Engineer: The target is an IS110 family transposase from Acidobacteriota, possibly a single domain of it: MNHAKYIGMDVHQATISVAVIDGTGKLIMECILETRAVTILEFIQGLHGSLSLTFEEGTSAAWLHDLLKPHVRELQL

The starting antibody Fv, numbered sequentially along each chain, is: VH: QVQLVQSGAEVKKPGASVKVSCKASGYTSRFILDHWVRQAPGQGLEWMGYILPYFGTAEYNQKFKDRVTMTRDTSTSTVYMELSSLRSEDTAVYYCARYYLGKSRRDYWGQGTLVTVSS VL: DVVMTQSPLSLPVTLGQPASISCRSSQSLLDIFGILSLHWFQQRPGQSPRRLIYKGSPRSSGVPDRFSGSGSGTDFTLKISRVEAEDVGVYYCSQSIQGLLTFGGGTKVEIK

Predicted starting complex, target first:
Amino acid sequence: MNHAKYIGMDVHQATISVAVIDGTGKLIMECILETRAVTILEFIQGLHGSLSLTFEEGTSAAWLHDLLKPHVRELQL
Amino acid sequence: QVQLVQSGAEVKKPGASVKVSCKASGYTSRFILDHWVRQAPGQGLEWMGYILPYFGTAEYNQKFKDRVTMTRDTSTSTVYMELSSLRSEDTAVYYCARYYLGKSRRDYWGQGTLVTVSS
Amino acid sequence: DVVMTQSPLSLPVTLGQPASISCRSSQSLLDIFGILSLHWFQQRPGQSPRRLIYKGSPRSSGVPDRFSGSGSGTDFTLKISRVEAEDVGVYYCSQSIQGLLTFGGGTKVEIK
């Protein structure tokens, strides 16, 4: 249960803003990624624990949903 | 649109405590981060700490660590900053500021709360 | 502690002309992903601050494109390409390299 990671993503055409909070409510990471499938997947696969990911409202997320669904416990728009 | 509305101005004596509130009119989220920043008259901005209101967890500027406590009430969407053992140099406008982690395009600021510490 | 030093402290400008504000940090603000943890804020007279630039160069929502941020690990610049009357105020840089913030001392921009 304390292995939970909460990931927030705000997706733009060229970049993604990312934040990660652990299960104890500590901000452990805030960064910016290139909007590229390889980069995003490498980032997600480098995180340990039970992953819950949320996109910003209004994100066109179809390709991202398909990319990330197999690698996270929860995926919310 | 998110609005942050802070409690009103306060006058305090040295050695007292003050608790400033910041009520949000927005949605709740694990990714909300609320900063507290103060500004003494004629001076620059000084960061005091932040709270993650979903979790109730906080991080404090070392300068204030022994005197500041940040809390929240989830039922009223309100965060609080309490500063104890007040001194005259604590006279300042105190701001709350909210942004969403992983949604870095926007910030929202309260209107500020003047706290005056005088004998 | 990371020290943020701004220059100049006061910057008189002419409407329509460019303006440039410098900020220097006592240590590198590049995080482990190569992203700058450097931000710029504006405080107009009598108002609360607002963020203009985050993570080195991206603009916050609603910030006109005449504002641009640039820099390297310890030296940073905020530029206003064509100063407007509404740009009067105090500008602050800040850092968040370890999740904790430090503000610079501020640069007051005035129309001459």

Analyst: All structures and outcomes here come from a prediction model, and real binding may differ.

Engineer: Is predicted binding up, down or flat after heavy-chain R30Q and T57K?

Analyst: Far down. In the starting design, R30 in CDR-H1 rests against target Y6, and T57 in CDR-H2 hydrogen-bonds to the backbone of target G25. The variant has no reliable placement, and neither edit can be blamed alone.

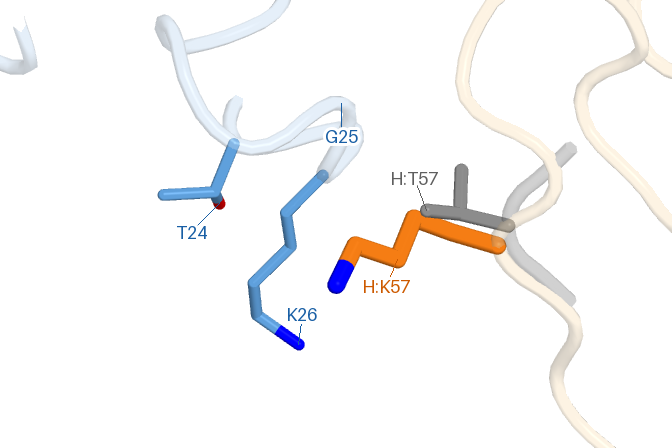
Heavy-chain T57K, overlaid on the earlier pose near target T24, G25 and K26, with the old side chain gray, the new one orange and target residues blue. Each close-up shows one of several predicted models, with close polar atoms joined by dashes; the text counts only contacts that most of the models share.

Engineer: Is heavy-chain L52P predicted to be good or bad for binding?

Analyst: Very bad. L52 only grazes target G25 and L27, so lost contact explains little. Proline may distort CDR-H2, and the model cannot settle on a binding position.

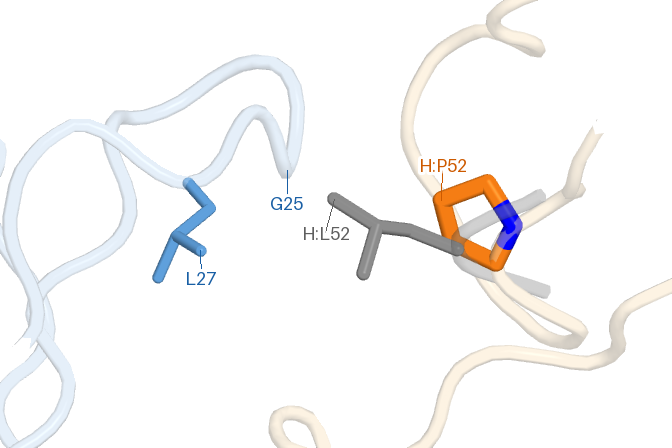
Heavy-chain L52P beside target G25 and L27.

Engineer: Going by the prediction, would I regret ordering heavy-chain F31L?

Analyst: Probably; binding gets much worse. F31 in CDR-H1 covers target Y6, I7, G8 and I21, a largely nonpolar strand surface. The variant's placement is uncertain, perhaps because shorter, branched leucine cannot span that patch.

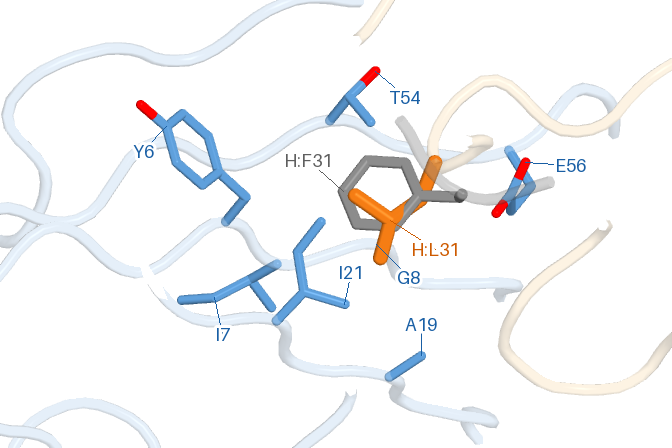
Heavy-chain F31L near target Y6, I7, G8 and I21.

Engineer: Is heavy-chain F31M with Y99E a predicted gain, loss or neutral?

Analyst: Neutral. M31 keeps the phenylalanine's contacts and adds target A19, suggesting that a long, flexible nonpolar chain can substitute. In CDR-H3, Y99 skims target E30, and E99 puts a like charge nearby. Heavy-chain R30 gains a salt bridge to target E74, while heavy-chain R105 loses one to target D10. These effects may cancel, and the starting design remains the running best.

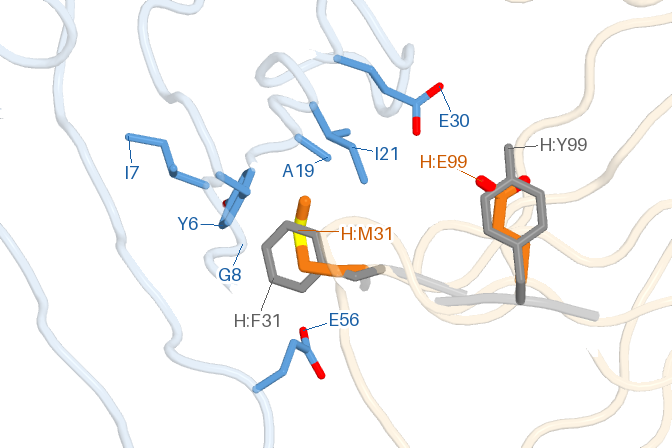
Heavy-chain F31M and Y99E with target Y6, G8, A19, I21 and E30.

Engineer: Which way does predicted binding move with heavy-chain F55R?

Analyst: Sharply down. F55 in CDR-H2 lies against target Y6, I21 and G25. Arginine yields no dependable pose, plausibly because charge suits this nonpolar patch poorly.

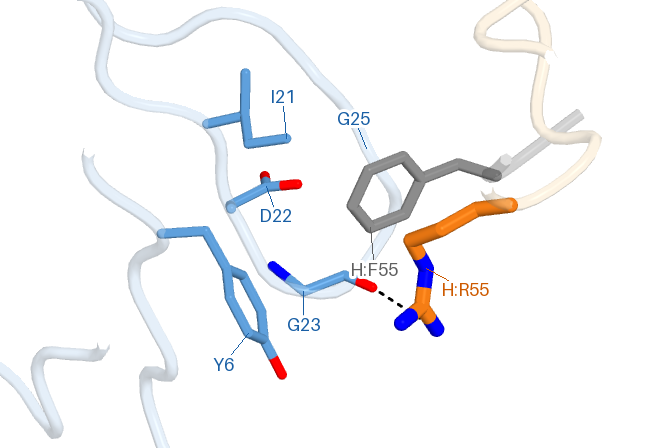
Heavy-chain F55R near target Y6, I21 and G25.

Engineer: Heavy-chain L33R with F55D: good or bad in the model?

Analyst: Very bad. L33 in CDR-H1 brushes target L27, and F55 covers the patch just described. Both edits put charge beside nonpolar residues, which may be why the pose becomes uncertain, but their effects cannot be separated.

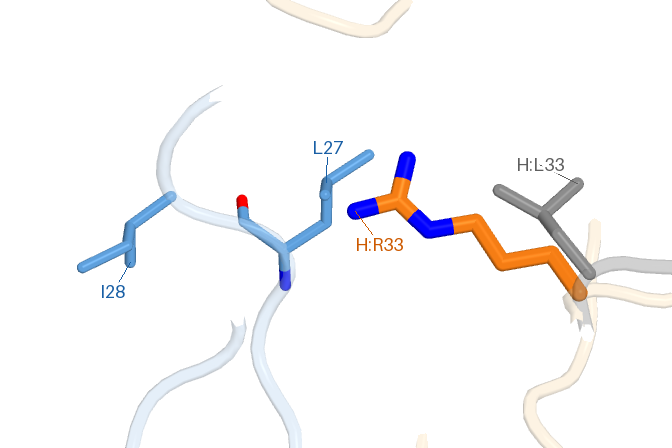
Heavy-chain L33R, overlaid on the earlier pose near target L27 and I28.

Engineer: Is heavy-chain R30F an order I'd regret?

Analyst: Probably; predicted binding is worse. A ring might seem a natural partner for target Y6, yet the variant cannot be placed with confidence. Arginine's reach or polar tip may matter.

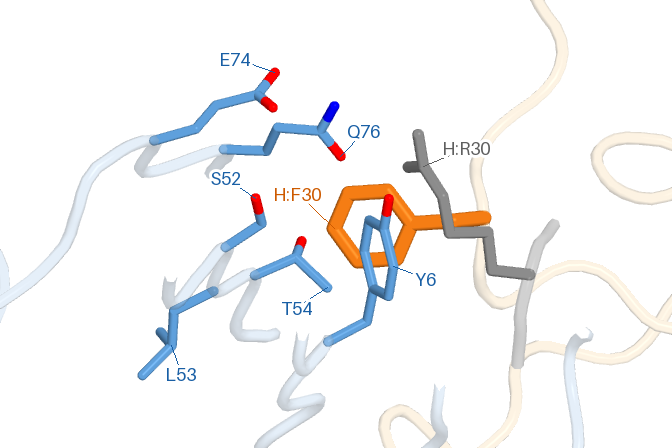
Heavy-chain R30F near target Y6, T54, E74 and Q76.

Engineer: How would you label heavy-chain G102L: gain, loss or neutral?

Analyst: A predicted gain. G102 in CDR-H3 makes a backbone hydrogen bond with target D10. Leucine instead nestles against target G8, M9, V18, A19 and E56, and heavy-chain F31 now reaches A19 too. Filling this space apparently outweighs losing that bond, heavy-chain E59's salt bridge to target K26, and heavy-chain R105's salt bridge to D10 and packing against target H12. This becomes the running best.

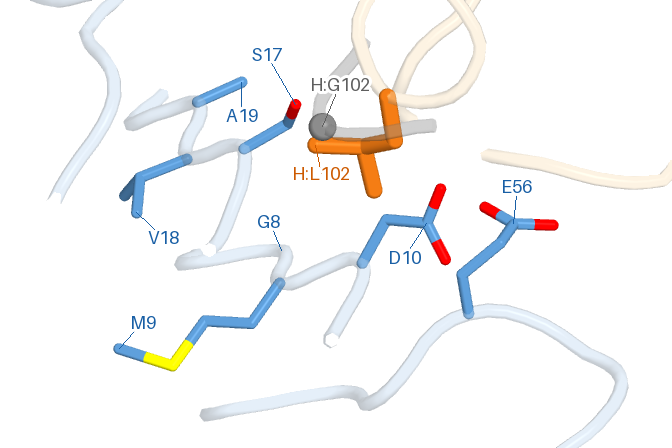
Heavy-chain G102L among target G8, M9, D10, V18, A19 and E56.

Engineer: With L102 in place, is binding up, down or flat after heavy-chain Y50L?

Analyst: Far down in the prediction, with no settled pose. Y50 in CDR-H2 makes only glancing contact with target L27, which doesn't explain so large a drop.

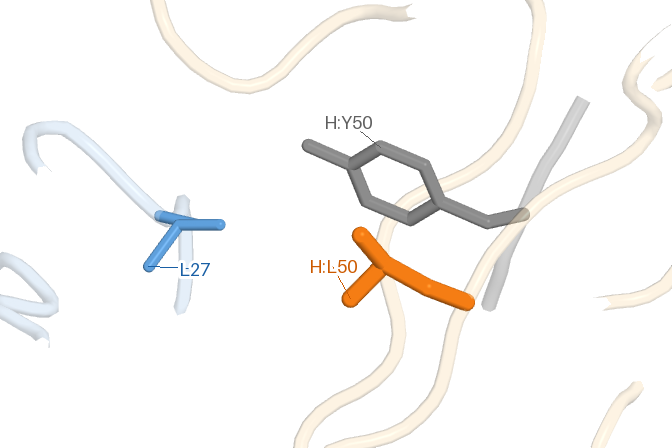
Heavy-chain Y50L beside target L27.

Engineer: Does light-chain S37F look good or bad for binding?

Analyst: Very bad, as modelled. S37 in CDR-L1 has no consistent target contact, and the variant's position is unresolved. A bulky ring might crowd neighbouring loops, but that is a guess.

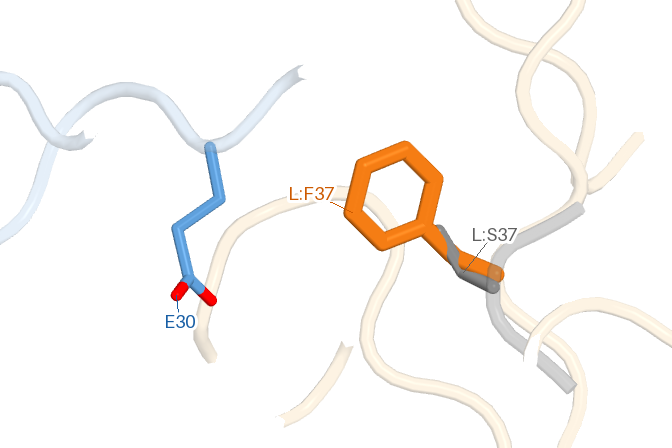
Light-chain S37F near target E30.

Engineer: Would I be sorry to order heavy-chain L102K?

Analyst: Probably; expected binding falls steeply, and the pose becomes unreliable. Leucine fits against target G8, M9, V18 and A19. Lysine would likely bury a charge there, a cost that nearby target D10 and E56 apparently don't repay.

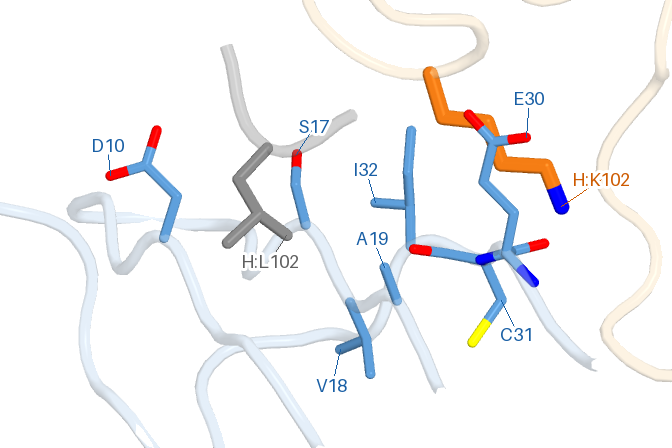
Heavy-chain L102K, overlaid on the earlier pose near target D10, V18, A19 and E30.

Engineer: Gain, loss or neutral for light-chain D31N with F33Y?

Analyst: A large predicted loss. In CDR-L1, D31 lightly contacts target E30 and C31, while F33 sits against target M29, C31, L33 and the helix residue F43. Tyrosine's hydroxyl may be unwelcome in that greasy cluster, but with two edits and no trustworthy pose, the cause stays open.

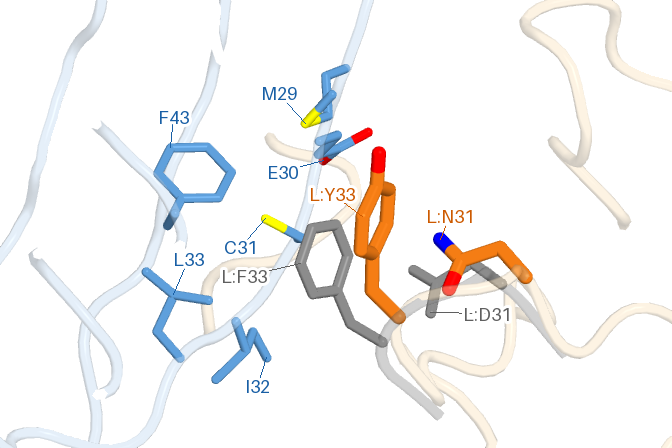
Light-chain D31N and F33Y, overlaid on the earlier pose near target M29, E30, C31, L33 and F43.

Engineer: Up, down or flat after heavy-chain L52N and T57G?

Analyst: Up, in the prediction. In the running best, L52 touches target I21 and T57 hydrogen-bonds to the backbone of target G25. Now N52 bonds to G25, and G57 pairs backbone to backbone with target T24. Asparagine's amide and glycine's flexibility plausibly suit this loop, though neither is tested alone.

Elsewhere, heavy-chain R30 gains hydrogen bonds to target T54 and Q76, heavy-chain L33 settles against target L27, and heavy-chain F31 loses target A19. Both edits join the running best.

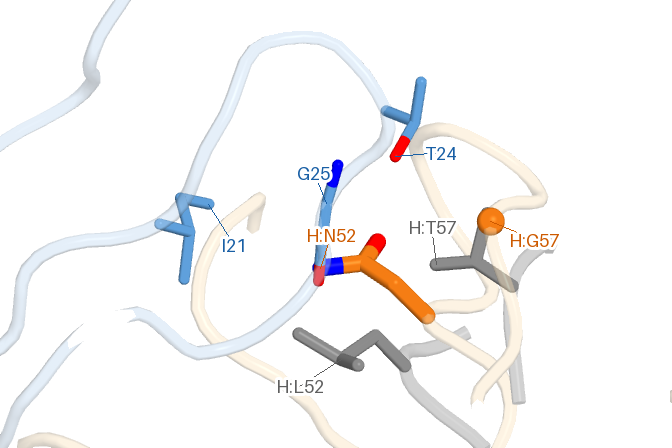
Heavy-chain L52N and T57G with target I21, T24 and G25.

Engineer: On that background, is heavy-chain R30F with F55H good or bad?

Analyst: Very bad for predicted binding. F30 trades the hydrogen bonds to target T54 and Q76 for contact with Y6 and I21. H55 leaves those two residues and bonds to the backbone of target G23 and T24, while heavy-chain N52 loses its bond to G25. The new contacts seem poor compensation. R30F alone hurts the starting design, but each edit's share here is unknown.

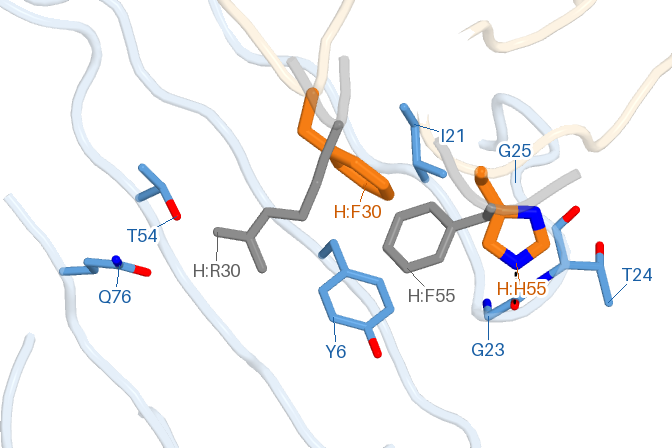
Heavy-chain R30F and F55H with target Y6, I21, G23, T24, T54 and Q76.

Engineer: Would I regret heavy-chain R30P?

Analyst: Probably; modelled binding is worse. Proline cannot make arginine's hydrogen bonds to target T54 and Q76, and only brushes target I21. Heavy-chain Y50 also loses contact with target K26. Again, a long polar side chain seems useful at position 30.

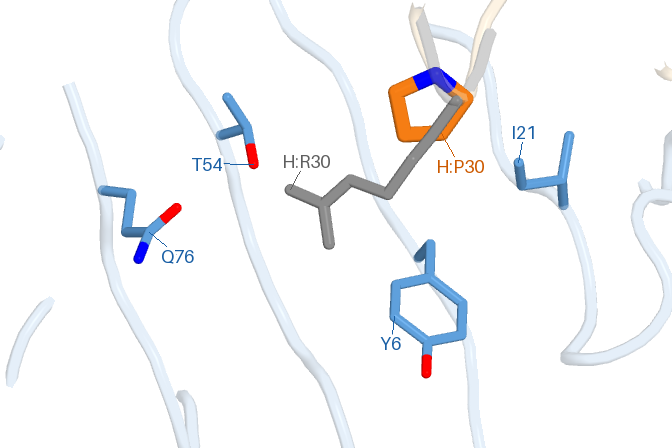
Heavy-chain R30P near target Y6, I21, T54 and Q76.

Engineer: Which design comes out best overall?

Analyst: The one carrying heavy-chain L52N, T57G and G102L. It is predicted to bind far better than the start, with moderate confidence in its interface: VH: QVQLVQSGAEVKKPGASVKVSCKASGYTSRFILDHWVRQAPGQGLEWMGYINPYFGGAEYNQKFKDRVTMTRDTSTSTVYMELSSLRSEDTAVYYCARYYLLKSRRDYWGQGTLVTVSS VL: DVVMTQSPLSLPVTLGQPASISCRSSQSLLDIFGILSLHWFQQRPGQSPRRLIYKGSPRSSGVPDRFSGSGSGTDFTLKISRVEAEDVGVYYCSQSIQGLLTFGGGTKVEIK

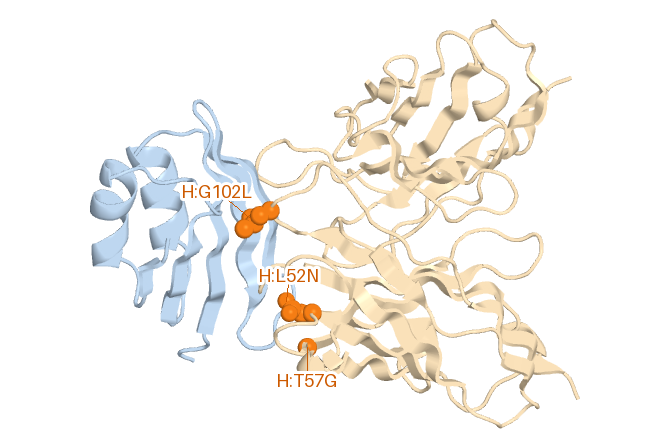
The final complex, with the target pale blue, the binder pale orange and side chains that differ from the start as orange spheres.

Engineer: What does this target want from a binder?

Analyst: The predictions favor nonpolar cover for its strands. That means heavy-chain F31 and F55 around target Y6 and I21, heavy-chain L101 against target A19 and L27, and light-chain F33 against target C31, L33 and F43. Methionine may also serve at heavy-chain 31. Heavy-chain 102 favors leucine over glycine or lysine, although its only clear contact in the final model is target G8.

Around that surface, they favor polar partners: heavy-chain N52 and G57 together for the backbone of target G25 and T24, heavy-chain Y50 for the backbone of target L27, heavy-chain R30 for target T54 and Q76, and heavy-chain K103 for target E56.

They disfavor charge at heavy-chain 55 or 102, leucine at heavy-chain 31 or 50, proline at heavy-chain 30 or 52, and phenylalanine at heavy-chain 30 or light-chain 37.